# Substitutions in an antibody Fv against a PepSY domain-containing protein

The target is a PepSY domain-containing protein from Alphaproteobacteria, possibly just one domain of it.

Target sequence: MTGSTYATGKPLPPRDQWVPRVFHRLSDAGAPMFYVIDLPADDDVSVHAELNPGTLKIEDALTGEVLWSLQ

Starting Fv: VH: QVQLVQSGAEVKKPGSSVKVSCKASGYTFTDASYSWVRQAPGQGLEYLGIILPLLGLINYNEKFKGRVTITADKSTSTAYMELSSLRSEDTAVYYCARSDLESRGFFIDLDVWGQGTMVTVSS VL: DVVMTQSPLSLPVTLGQPASISCRSSQSLLLLNGDTNLYWFQQRPGQSPRRLIYKVSNRDSGVPDRFSGSGSGTDFTLKISRVEAEDVGVYYCMQSSQLPITFGQGTKLEIK

Binder residues are marked HC for heavy chain or LC for light chain, and numbered sequentially along each chain. All structures and binding changes here are computed predictions, not measurements.

The site spans the target's strands and an adjoining loop. In CDR-H2, HC L52, L57 and N59 gather around target F34, while HC L54 and L55 cover the loop at target L62 to G64. From CDR-H3, HC F107 rests on target F34 and V36. The light chain meets a charged patch, where LC D35 pairs with target R15 and LC N33 hydrogen-bonds to the backbone of target D38.

## HC I to T at position 58

Predicted affinity after HC I to T at position 58 stands above that of the starting design. Both side chains only graze target F34, but nearby HC L55 gains contact with target E59. The smaller, more polar threonine may therefore act indirectly, through the way CDR-H2 sits. This candidate becomes the running best.

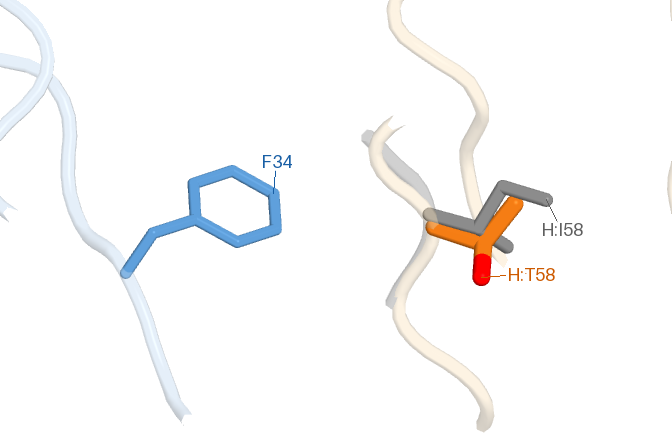
HC I to T at position 58 beside target F34, with the old side chain gray, the new one orange and target residues blue. Throughout, dashed lines are the polar contacts of just the one model drawn; the text follows the consensus of the predictions, so the two can differ.

## HC L to Y at position 54

With HC L to Y at position 54, modelled engagement is reduced relative to the running best, so leucine stays. Tyrosine lies against the same target residues, L62 and T63, and HC L101 even gains packing on target L62. The contacts do not explain the loss, though the larger ring may fit this loop less comfortably.

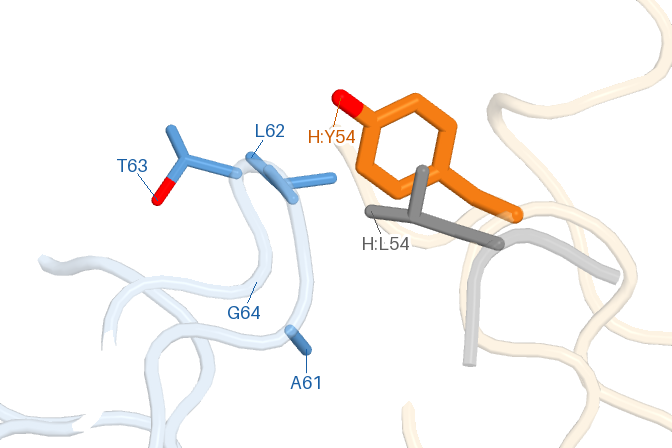
HC L to Y at position 54, with target A61, L62, T63 and G64.

## HC L to V at position 52, HC G to K at 105, LC K to D at 55

Per the model, these three substitutions together probably lower affinity sharply, and they are dropped. Beforehand, HC L52 rests on target F34, HC G105 skims target D38, and LC K55 sits near the like-charged target R15. Both new charges look complementary on paper, yet the candidate has no reliable bound arrangement. Lost packing or lost glycine flexibility could be responsible, but the effects cannot be separated.

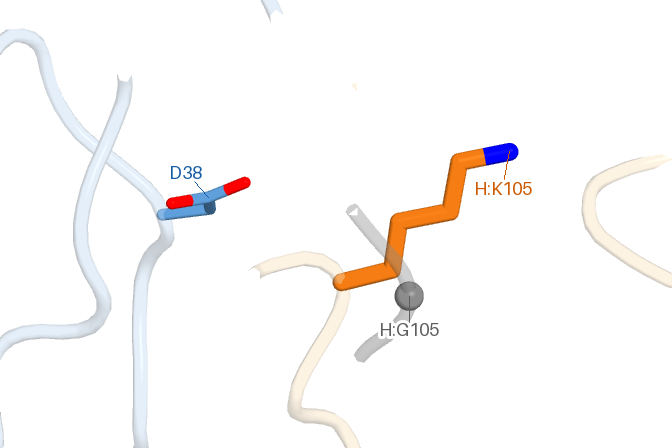
HC G to K at position 105, with target D38.

## HC G to V at position 105, LC D to R at 35, LC L to N at 99

The predicted binding outlook for this trio is strongly negative, and the running best stands. LC D35 forms a salt bridge with target R15, while HC G105 and LC L99 brush target D38 and F34, respectively. The candidate cannot be placed with confidence. Arginine facing arginine is a plausible liability, although the other substitutions may contribute.

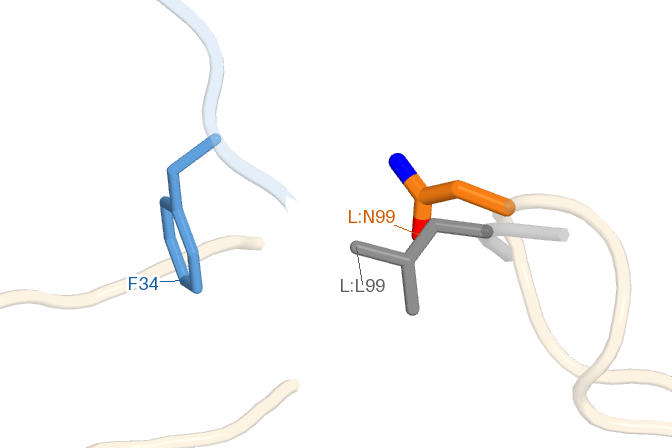
LC L to N at position 99 near target F34, with the candidate overlaid on the earlier design's pose.

## LC N to F at position 33

LC N to F at position 33 undermines the predicted interaction and is not kept. This CDR-L1 asparagine contacts target W18 and I37 and hydrogen-bonds to the backbone of target D38. Phenylalanine keeps target W18 and reaches target L12, L39 and P40, but gives up the other two interactions. The new hydrophobic contact apparently does not repay that loss.

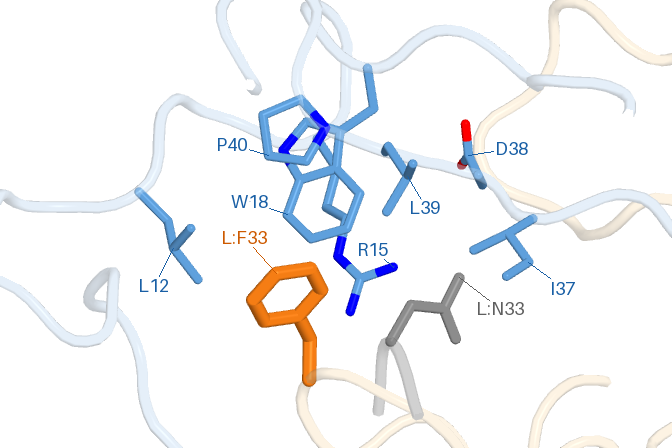
LC N to F at position 33, with target L12, W18, I37, D38, L39 and P40.

## HC L to N at position 54

When HC L to N at position 54 enters the running best, predicted binding is essentially unchanged. Packing against target L62 and T63 gives way to a hydrogen bond with the backbone of target L62, seemingly an even trade. Leucine is retained, but this loop appears to accept a compact polar partner more readily than tyrosine.

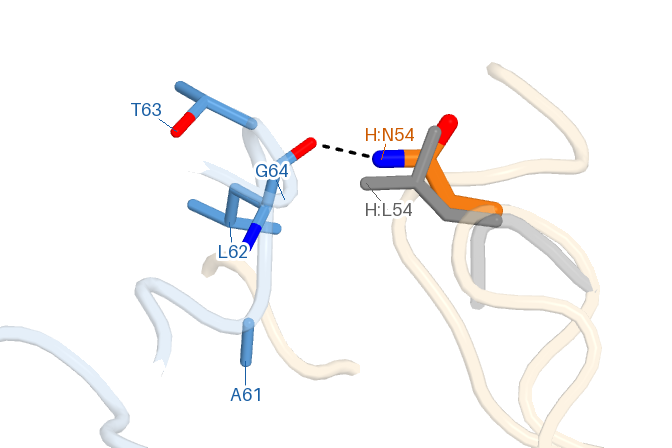
HC L to N at position 54, with target A61 through G64.

## HC L to I at position 52

Computed affinity after HC L to I at position 52 falls below that of the running best, which keeps its leucine. Either isomer contacts target F34, but HC L55 now loses target E59. Branching closer to the backbone may nudge CDR-H2 out of position, so even a conservative substitution can carry a cost.

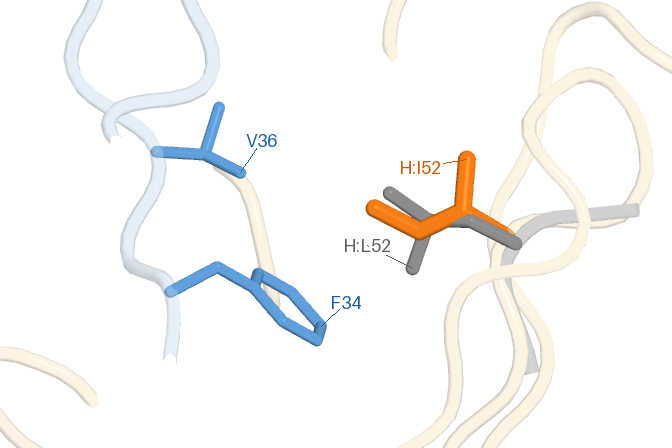
HC L to I at position 52, with target F34 and V36.

## HC L to F at position 52, HC T to I at 58, LC D to E at 35

These substitutions greatly reduce predicted engagement, and none is retained. In the running best, HC L52 leans on target F34, HC T58 just reaches it, and LC D35 pairs with target R15. The candidate enlarges two contacting side chains and reverses the favorable threonine substitution. Without a dependable model of the complex, the blame cannot be divided.

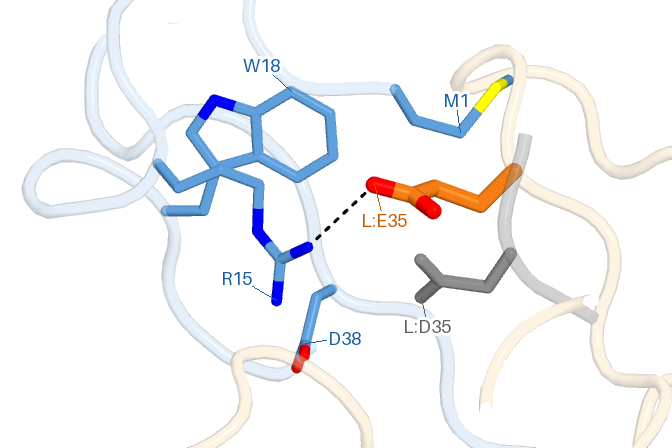
LC D to E at position 35, with target M1, R15, W18 and D38.

## HC L to F at position 52, L to K at 57, T to I at 58

The model suggests that these CDR-H2 substitutions lower affinity, so they are set aside. All three original residues border target F34, HC T58 only marginally, and HC L57 also covers target H24. Adding bulk and charge could disturb this largely nonpolar cluster, but the candidate's placement is too uncertain to show how.

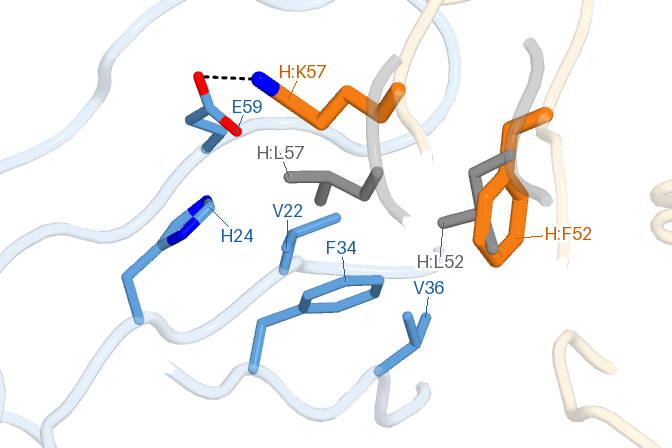
HC L to K at position 57 and L to F at 52, with target V22, H24, F34, V36 and E59.

## LC K to Y at position 55

For LC K to Y at position 55, the predicted binding outlook is neutral. In the running best, this CDR-L2 lysine lies near the positive target R15, whereas tyrosine makes no persistent target contact. Removing the like charge seems to buy little, and lysine stays.

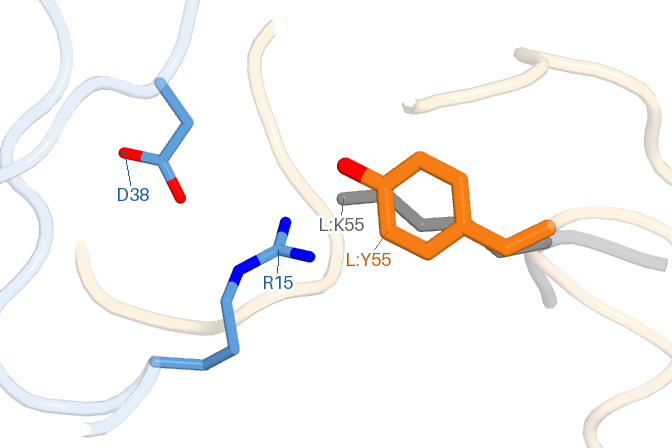
LC K to Y at position 55, with target R15 and D38.

## HC L to V at position 101, R to D at 104, F to I at 107

With these CDR-H3 substitutions, the computed interaction is undermined, and the running best is unchanged. Originally, HC L101 lightly touches target P20, A61 and L62, HC R104 grazes target D38, and HC F107 covers target F34 and V36. No trustworthy binding geometry emerges afterward. Repulsion between the new aspartate and target D38 is one possible cause, and reduced packing is another.

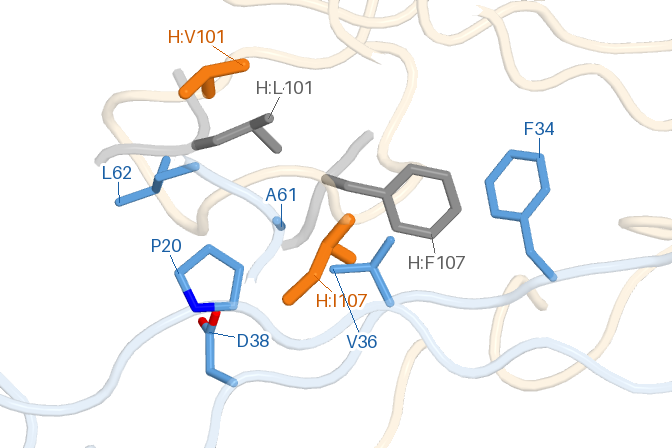
HC L to V at position 101 and F to I at 107, with target P20, F34, V36, D38, A61 and L62.

## HC L to I at position 101

Introducing HC L to I at position 101 weakens predicted binding, so leucine remains. Of its glancing contacts with target P20, A61 and L62, only the first survives. Elsewhere, HC E62 gains a hydrogen bond to target S27, HC F107 meets target Y35, and LC L99 meets target M33. However, HC L54 loses target T63, and HC L55 loses target V22 and E59. The Fv appears to shift at the expense of its CDR-H2 packing.

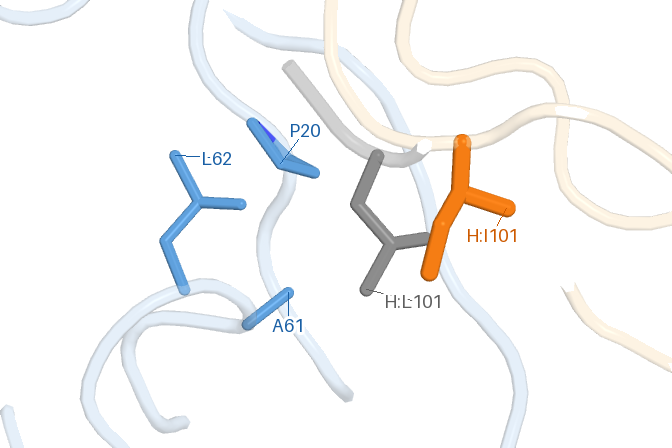
HC L to I at position 101, with target P20, A61 and L62.

## LC L to F at position 32

Expected affinity after LC L to F at position 32 rises above that of the running best. Leucine scarcely reaches target N52, whereas phenylalanine sits against it and against target strand residues F23, I37 and L39. HC F106 also gains contact with target D38. The broad ring probably fills a hydrophobic patch that leucine leaves open, and the substitution is carried forward.

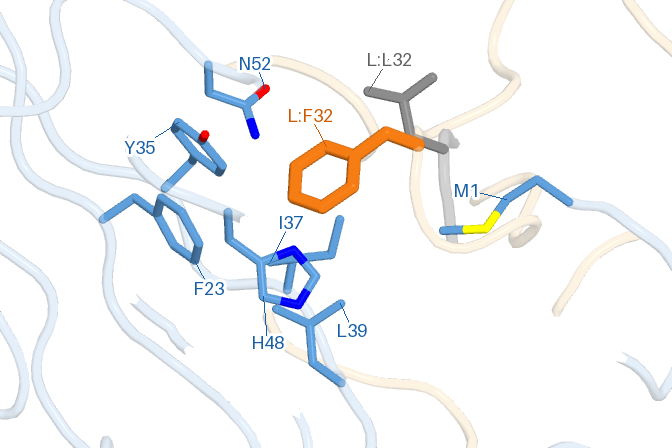
LC L to F at position 32, with target F23, Y35, I37, L39, H48 and N52.

## HC D to I at position 31, LC G to T at 34, LC D to Y at 35

This combination leaves modelled engagement far below the running best and is discarded. HC D31 only brushes target L62, as LC G34 does target M1 and T2, while LC D35 holds the salt bridge to target R15. The candidate finds no convincing pose. Losing that charge pair is a reasonable suspect, though a side chain in place of glycine could also strain CDR-L1.

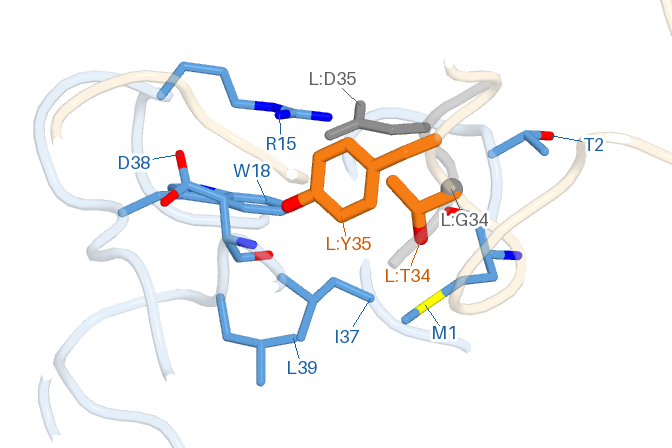
LC D to Y at position 35 and G to T at 34, overlaid on the earlier design's pose, with target M1, T2, R15 and D38.

## HC N to I at position 59

According to the model, HC N to I at position 59 probably lowers affinity severely, so asparagine is kept. It lies against target F34, and replacing it is enough to leave the bound orientation uncertain. An aromatic neighbor does not guarantee that a greasier residue helps: the flat, polar amide may fit where a branched side chain cannot.

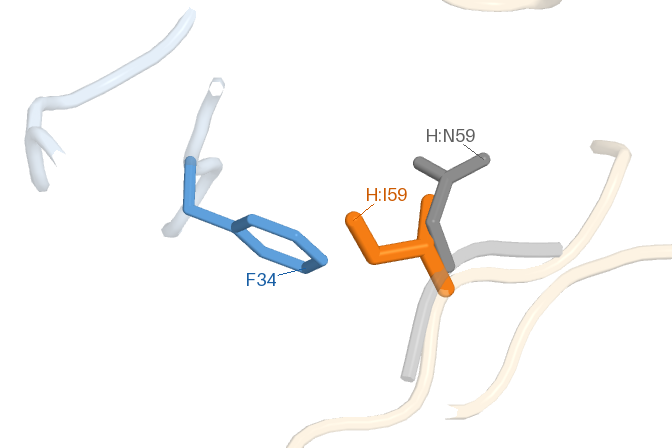
HC N to I at position 59 near target F34, overlaid on the earlier design's pose.

## HC F to G at position 106, F to N at 107, I to L at 108

The computed binding outlook for these CDR-H3 substitutions is positive, and all three are carried forward. Glycine at HC 106 gives up packing on target D38. Asparagine at HC 107 releases target F34, keeps target V36 and hydrogen-bonds to target D38. Leucine at HC 108 just reaches target V36, where isoleucine has no lasting contact. Meanwhile, LC F32 extends to target Y35 and H48. An amide plausibly suits the acidic patch better than a ring does, but the credit belongs to the set.

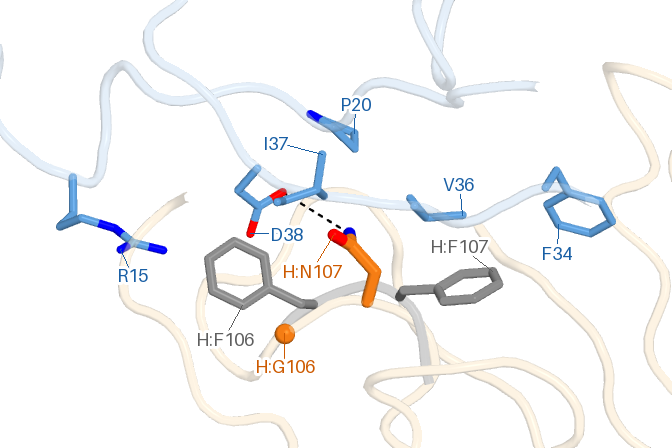
HC F to N at position 107 and F to G at 106, with target F34, V36, I37 and D38.

## The resulting design

The last candidate is the best overall, with a confidently modelled interface and predicted binding far better than the start. It carries HC T58, G106, N107 and L108, together with LC F32.

Final Fv: VH: QVQLVQSGAEVKKPGSSVKVSCKASGYTFTDASYSWVRQAPGQGLEYLGIILPLLGLTNYNEKFKGRVTITADKSTSTAYMELSSLRSEDTAVYYCARSDLESRGGNLDLDVWGQGTMVTVSS VL: DVVMTQSPLSLPVTLGQPASISCRSSQSLLLFNGDTNLYWFQQRPGQSPRRLIYKVSNRDSGVPDRFSGSGSGTDFTLKISRVEAEDVGVYYCMQSSQLPITFGQGTKLEIK

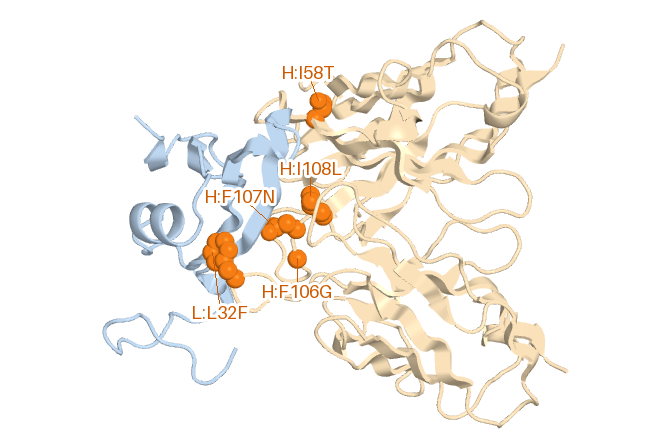
The whole final complex, with the target pale blue, the binder pale orange and side chains that differ from the start as orange spheres.

## What this target wants from a binder

Around target F34 and the neighboring loop, the predictions favor a CDR-H2 with leucine at HC 52, threonine at HC 58 and asparagine at HC 59. Leucines at HC 55 and 57 complete that surface, though neither is tested alone. HC 54 accepts leucine or asparagine.

In CDR-L1, they favor an aromatic ring at LC 32 against target F23, I37 and L39, and an amide at LC 33 for the backbone of target D38. Aspartate at LC 35 looks worth keeping opposite target R15, although every replacement comes with other substitutions. In CDR-H3, they favor glycine, asparagine and leucine together at HC 106 to 108, presenting a hydrogen-bond partner to target D38.

The predictions argue against isoleucine at HC 52, 59 or 101, tyrosine at HC 54 and phenylalanine at LC 33. Added hydrophobic bulk seems to pay where it fills an open nonpolar patch, and to cost where it displaces a hydrogen bond or disturbs existing packing.